A phenylalanine on one of the target's helices lay near the middle of the site, among nonpolar side chains bordered by lysines and arginines. The target was a MarR family winged helix-turn-helix transcriptional regulator from Clostridium, possibly a single domain of it.

Target sequence: MRKIYSKEDQELYDELRRMMKGHFRKSRAVLEKYNLYAGQPPLLFLLMKEEGRRQKDIAKALNIQAATVTVTVKRLEKAGFVEKREDEKDKRISRLYLTDQGRDACINVREAMDNINMKAFNVLTEDEKIVFRNLTKKINNCAENEK

Starting 72-residue minibinder: MSEERKELYRELKRAFGDNINRLQNEVERMKREGASEEEIEEVKEERDEEQLMLMPVLLGLWDEDDEDVFDQ

This is the structural model for those sequences.
């Protein structure tokens, strides 16, 4: 059984969906330019903040399954963005570090992402930003109360 | 960044991580059950979108120099 929405509500939903898909498309294009996939930047940013983490500590910090981190690390290592080093005190422990290429990728992706986000709202006046924020808060408060 | 905003960002980080884990589990289940490549790719794309949403949250928390966020 198919739900029928008002034309106005359907158009609002379509615009929101279009806005988010546009954001994702731009973000993917940035990542492709630097030979990265969607799951890789969070790990790189974590290492940029503090290198030398173990994979299990990365999984905990990102709240992401260890198996997913293992696959991501393997791909990043093969691509030359990260490297493993033995712990000085316990050589059975591997710790992850950024390569120079990995650090450059972090900086470039961060700058490109900041530019995308800045441009997203630059076409709005300050009054329009206030209205938009209040409207989105109103919608979000309604959704939270339905839990 | 105010404490209220930091709390929001910590909640978002947790929520996106939970969503990523859920979607990855679904991909693995679909592979075991023999779902089509097209069906699996749709779920992977949703997972990737959650990961793209996580990225600016981490950058926002990082700019606040709040090391506790990465350890929690």
């Amino acid at each position: 059984m198919r739900k029928i929405y008002s034309k106005e509500d359907q158009e609002l939903y379509d615009e929101l969906r279009r806005m988010m898909k546009g954001h994702f498309r731009k973000s993917r294009a940035v990542l492709e330019k630097y030979n990265l996939y969607a799951g890789q930047p969070p790990l790189l940013f974590l290492l940029m903040k503090e290198e030398g983490r173990r994979q299990k500590d990365i999984a905990k910090a990102l709240n992401i399954q260890a198996a997913t981190v293992t696959v991501t690390v393997k791909r990043l290592e093969k691509a030359g963005f990260v490297e493993k080093r033995e712990d000085e005190k316990d050589k059975r422990i591997s710790r992850l570090y950024l390569t120079d290429q990995g650090r450059d990728a972090c900086i470039n992706v961060r700058e490109a992402m900041d530019n995308i986000n800045m441009k997203a709202f630059n076409v709005l006046t300050e009054d329009e930003k206030i209205v938009f924020r209040n409207l989105t808060k109103k919608i979000n408060n309604c959704a939270e109360n339905e839990k | 960044m105010s404490e209220e905003r930091k709390e929001l960002y910590r909640e978002l980080k947790r929520a996106f991580g939970d969503n990523i884990n859920r979607l990855q589990n679904e991909v693995e289940r679909m592979k075991r059950e023999g779902a089509s490549e097209e069906e699996i790719e749709e779920v992977k794309e949703e997972r990737d979108e959650e990961q793209l949403m996580l990225m600016p949250v981490l950058l926002g928390l990082w700019d606040e120099d709040d090391e506790d966020v990465f350890d929690q």

The binder's helix 2 ran across target F24, P42 and F45, helix 1 met target N63 and Q65, and helix 3 lay near target K49. All structures and binding effects below were computed, not measured. Each mutant was built on and compared with the baseline, the best design up to that point.

## Mutant 1

E to P at position 49, L to V at 59 and D to N at 65: a far worse predicted binder. No reliable complex emerged. Binder E49 and D65 had formed salt bridges with target K21 and K49, respectively, and L59 had packed against target F45 and R110. Lost charges, reduced packing or a proline disrupting helix 2 could each have contributed.

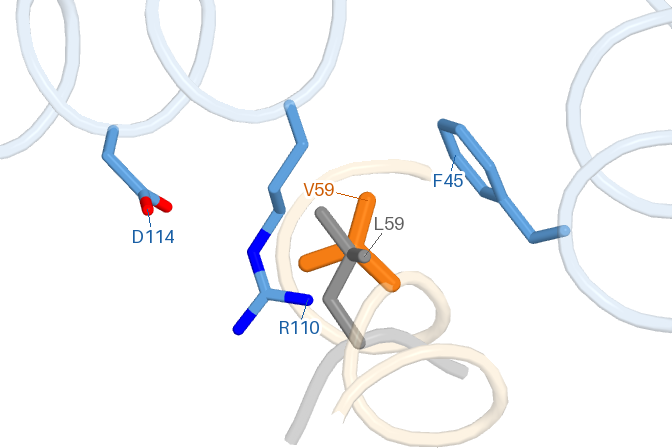
The L to V swap at position 59 near target F45, R110 and D114, with the old side chain gray, the new one orange and target residues blue. The close-ups each come from a single predicted structure, whose polar contacts are dashed; the description keeps to bonds found in a majority of the models.

## Mutant 2

All told, the mutant with L to V at position 58 was predicted to bind more strongly, and it became the baseline. In helix 2, leucine had touched target P42 and L62, whereas valine touched P42 and F45. The exchange may have suited this nonpolar patch.

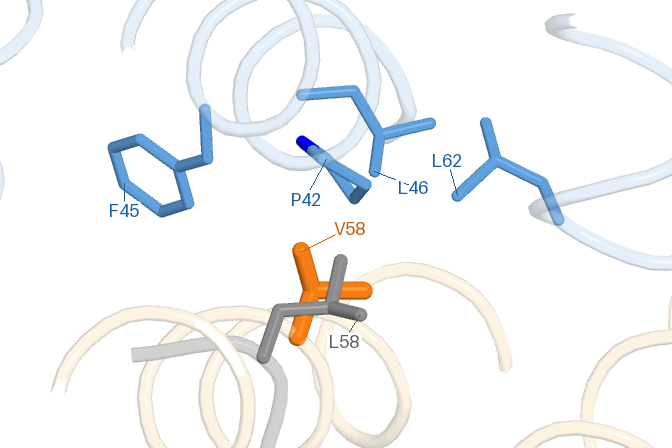
The L to V swap at position 58, with target P42, F45, L46 and L62.

## Mutant 3

With E to V at position 4 and E to K at 49, predicted binding seemed far weaker than the baseline's. The binder found no dependable pose. E4, in helix 1, had no steady contact, so suspicion fell on K49, which would put a positive charge beside target K21.

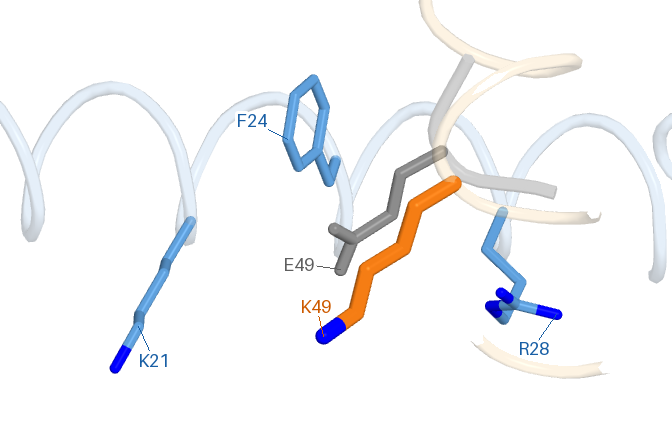
The E to K swap at position 49, with target K21, F24 and R28.

## Mutant 4

E to D at position 49 and L to S at 52: a much poorer binder in the model. Docking became uncertain. Aspartate kept the charge but shortened the reach toward target K21, while serine removed a leucine that had rested on target F24, R28 and A38. Either could have been responsible.

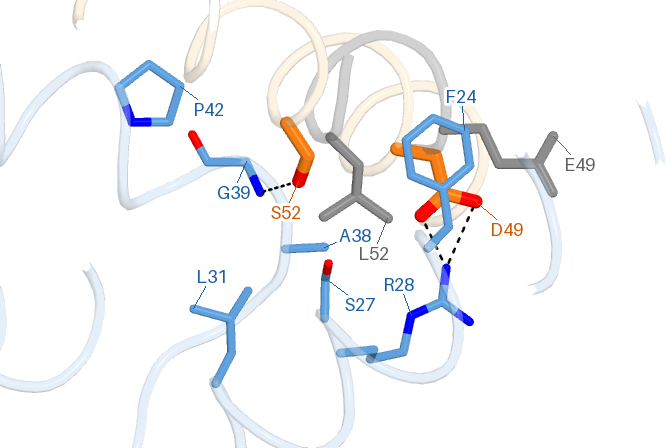
The L to S swap at position 52 and E to D at 49, with target residues including F24, R28 and A38.

## Mutant 5

Overall, R to E at position 5 with P to Q at 56 gave far stronger predicted binding, and both were kept. Position 5 had no steady contact before or after. P56 had also lacked one, but Q56 lay against target H23 and hydrogen-bonded to N117. Removing proline may also have steadied helix 2, although neither swap was tested alone. Binder E49 gained a salt bridge to target R28, and D65 lost its bridge to target K49.

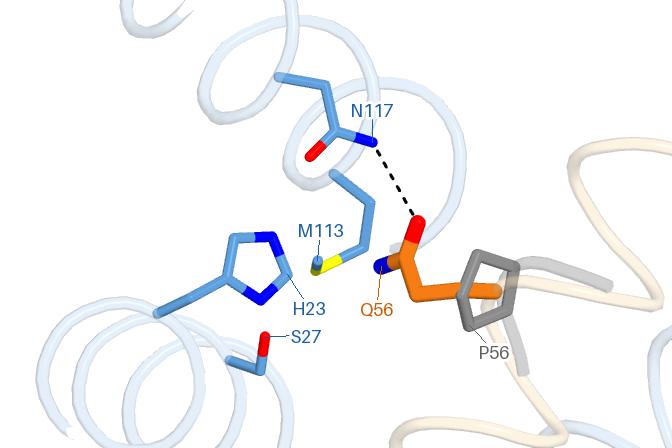
The P to Q swap at position 56, with target H23, S27, M113 and N117.

## Mutant 6

The mutant with F to L at position 70 appeared, in the model, to bind about as strongly as the baseline, which stood. Both side chains packed from helix 3 against target L46 and K49, suggesting that the ring was dispensable.

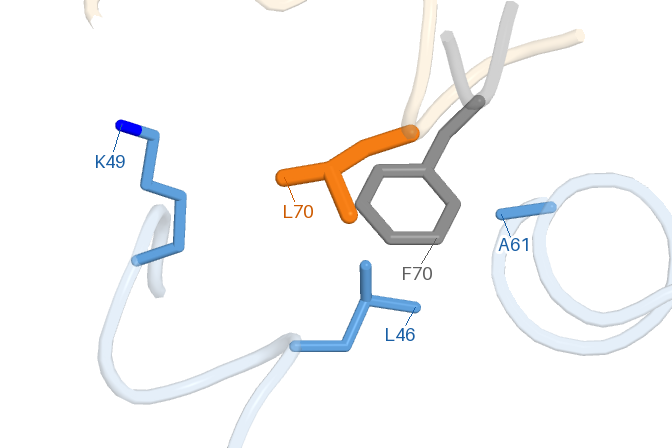
The F to L swap at position 70, with target L46, K49 and A61.

## Mutant 7

M to Y at position 55: a far worse predicted binder. No convincing complex formed. The methionine, in helix 2, had nestled among target P41, P42, F45 and M113. This pocket probably accommodated a flexible chain more easily than a rigid ring with a polar tip.

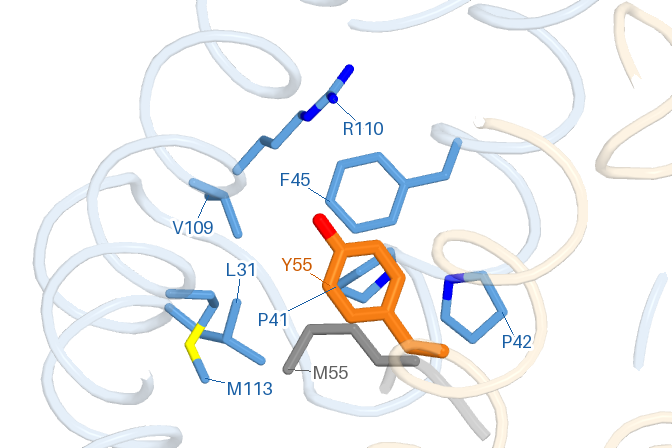
The M to Y swap at position 55, laid onto the baseline's pose, with target residues including P41, P42, F45 and M113.

## Mutant 8

Taken together, N to F at position 21 and Q to Y at 56 were predicted to weaken binding greatly. The pose was unresolved. N21, in helix 1, had hydrogen-bonded to the backbone of target N63 and Q65, which a phenylalanine side chain cannot do. Tyrosine may also have fitted poorly beside target H23 and N117.

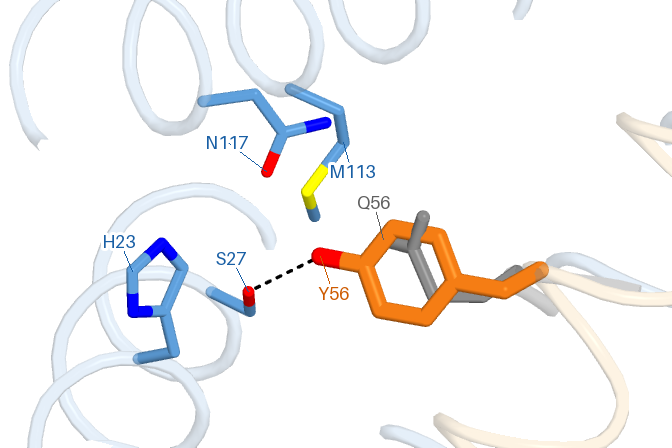
The Q to Y swap at position 56, with target H23, S27, M113 and N117.

## Mutant 9

It seemed from the prediction that the mutant with E to M at position 67 bound more strongly than the baseline, and it was carried forward. The glutamate, in helix 3, had no steady partner. Methionine packed against target K49, plausibly using the nonpolar stem of that lysine.

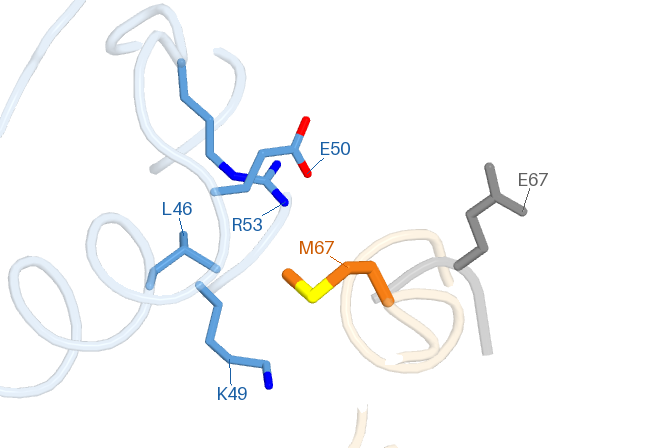
The E to M swap at position 67, with target L46, K49, E50 and R53.

## Mutant 10

D to N at position 63: essentially no change in predicted binding. At the end of helix 2, a salt bridge to target R110 gave way to hydrogen bonds with R110 and D114, apparently an even trade. The baseline was retained.

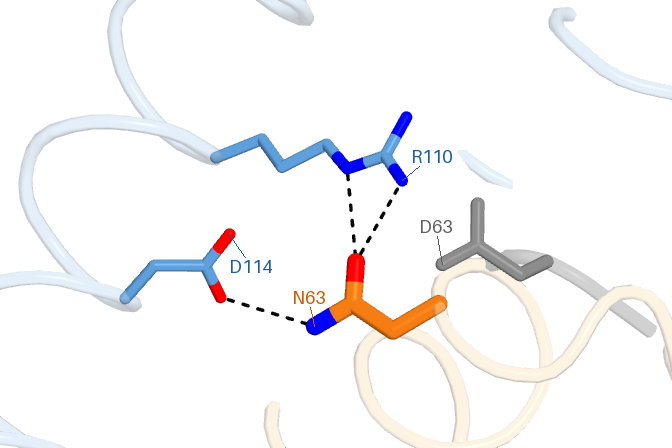
The D to N swap at position 63, with target R110 and D114.

## Mutant 11

In sum, the mutant with D to E at position 48 and E to D at 49 was computed to bind far more weakly. It could not be placed with confidence. D48 had touched target A38, and E49 had engaged target K21 and F24. Both charges were preserved, so side-chain length probably mattered at one or both positions.

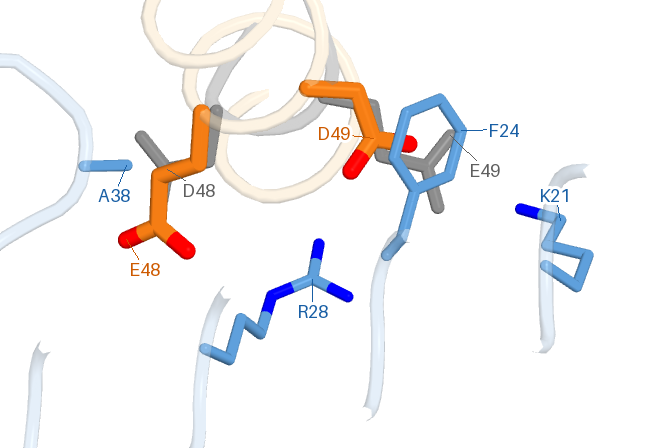
The E to D swap at position 49 and D to E at 48, laid onto the baseline's pose, with target K21, F24, R28 and A38.

## Mutant 12

With K to L at position 13 and W to Y at 62, modelled binding appeared weaker than the baseline's. Leucine in helix 1 lost the lysine's hydrogen bond to the backbone of target A61 and only grazed that region. The smaller tyrosine in helix 2 still met target M48 and R110 but no longer reached F45 or C106. Both losses may have counted.

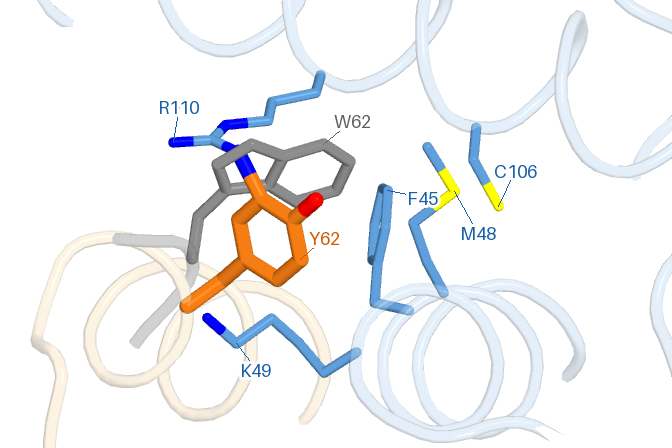
The W to Y swap at position 62, with target F45, M48, K49, C106 and R110.

## Mutant 13

D to R at position 18 and F to W at 70: a much worse predicted binder. No trustworthy pose was obtained. The long, positive arginine replaced a helix 1 aspartate that had hydrogen-bonded to target N63, and tryptophan added bulk where F70 had met target L46, K49 and A61. Their effects could not be separated.

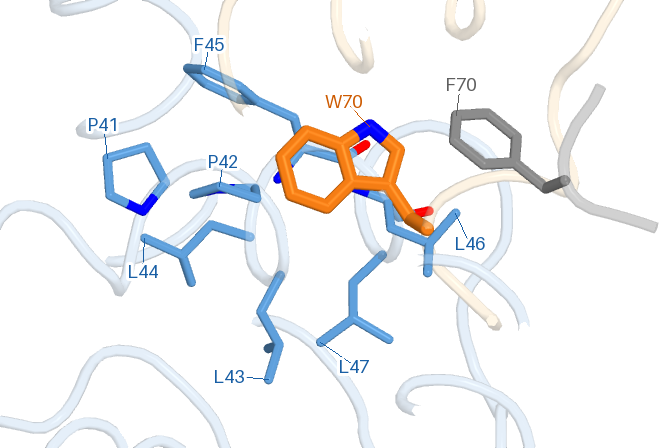
The F to W swap at position 70, laid onto the baseline's pose, with target residues including P42, F45 and L46.

## Mutant 14

On balance, the mutant with L to I at position 54 was predicted to bind far more weakly. Isoleucine kept the contact with target P42 but lost I64, and neighbouring binder M55 lost target F45 while gaining L31. Branching nearer the backbone may have shifted the packing of helix 2, though these modest changes did not fully explain so large a drop.

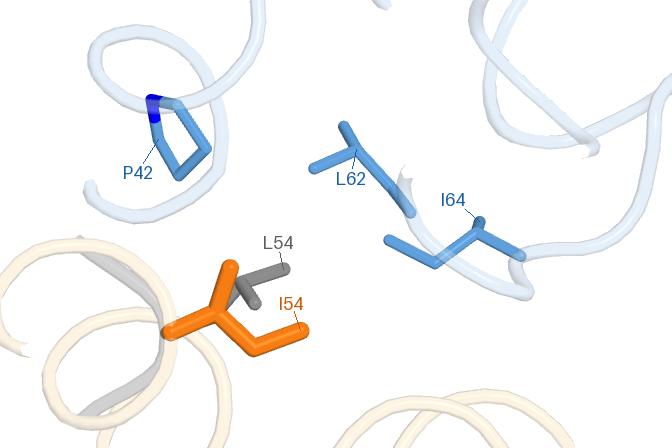
The L to I swap at position 54, with target P42, L62 and I64.

## Mutant 15

The mutant with E to Q at position 49 seemed, by computation, to bind far less strongly than the baseline. It had no reliable pose. Glutamine matches glutamate in size but cannot form the salt bridge to target K21. This isolated swap implied that the charge mattered, consistent with the earlier proline and lysine mutants. The aspartate mutants hinted that reach mattered too.

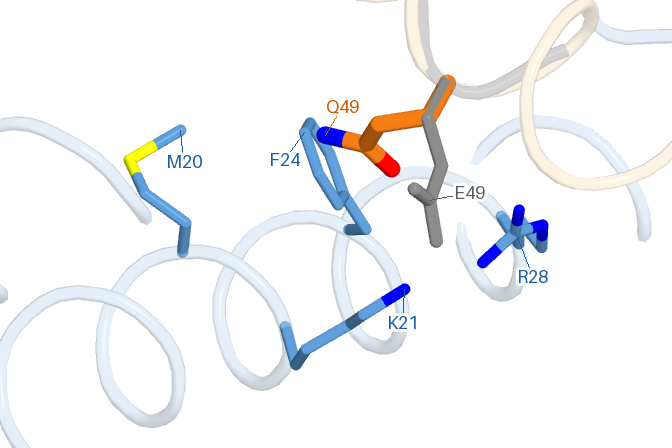
The E to Q swap at position 49, laid onto the baseline's pose, with target M20, K21, F24 and R28.

## Mutant 16

V to L at position 58, D to N at 63 and F to L at 70: a better predicted binder. All were kept. L58 held valine's contacts with target P42 and F45 and added L62. N63 hydrogen-bonded to target R110 and D114, while L70 only brushed target L46 and A61. Binder D65 regained its salt bridge to target K49, and M67 reached target F45. The swaps at 63 and 70 had each been neutral earlier, and valine had beaten leucine at 58, so the gain probably depended on context.

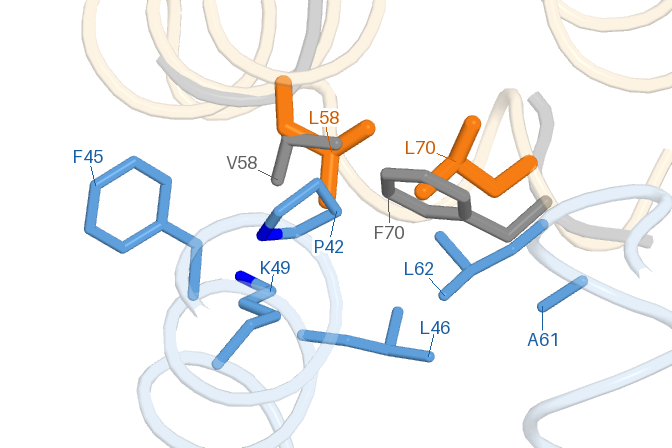
The V to L swap at position 58 and F to L at 70, with target P42, F45, L46, K49, A61 and L62.

## What the target favored

Mutant 16 was the best design overall, with a confidently modelled interface and far stronger predicted binding than the start. It carried E5, Q56, N63, M67 and L70, with the original leucine restored at 58.

Final sequence: MSEEEKELYRELKRAFGDNINRLQNEVERMKREGASEEEIEEVKEERDEEQLMLMQVLLGLWNEDDMDVLDQ

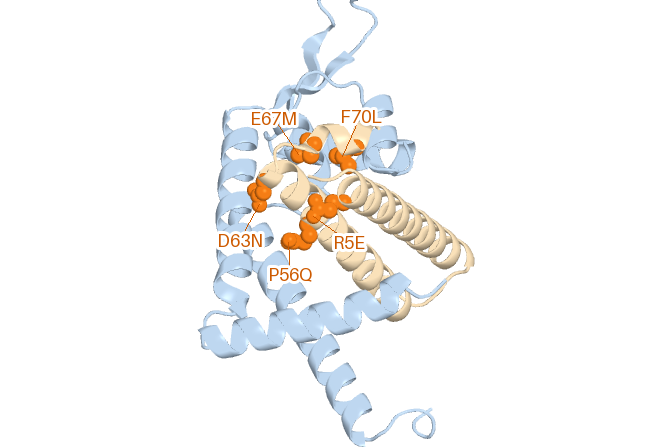
The final complex, with the target pale blue, the binder pale orange and side chains that differ from the start as orange spheres.

The predictions favored a closely fitted nonpolar face on binder helix 2: leucine at 54 against target P42 and I64, flexible methionine at 55, and leucine or valine at 58, depending on context. At the edges, they favored glutamate at 49 for target K21 and methionine at 67 against target K49. Positions 63 (aspartate or asparagine) and 70 (phenylalanine or leucine) were more tolerant.

Evidence from combined swaps alone supported glutamine over proline at 56, leucines at 52 and 59, tryptophan at 62, and hydrogen-bonding K13, D18 and N21 on helix 1. The clearest changes to avoid, according to the predictions, were loss of the negative charge at 49, isoleucine at 54 and tyrosine at 55.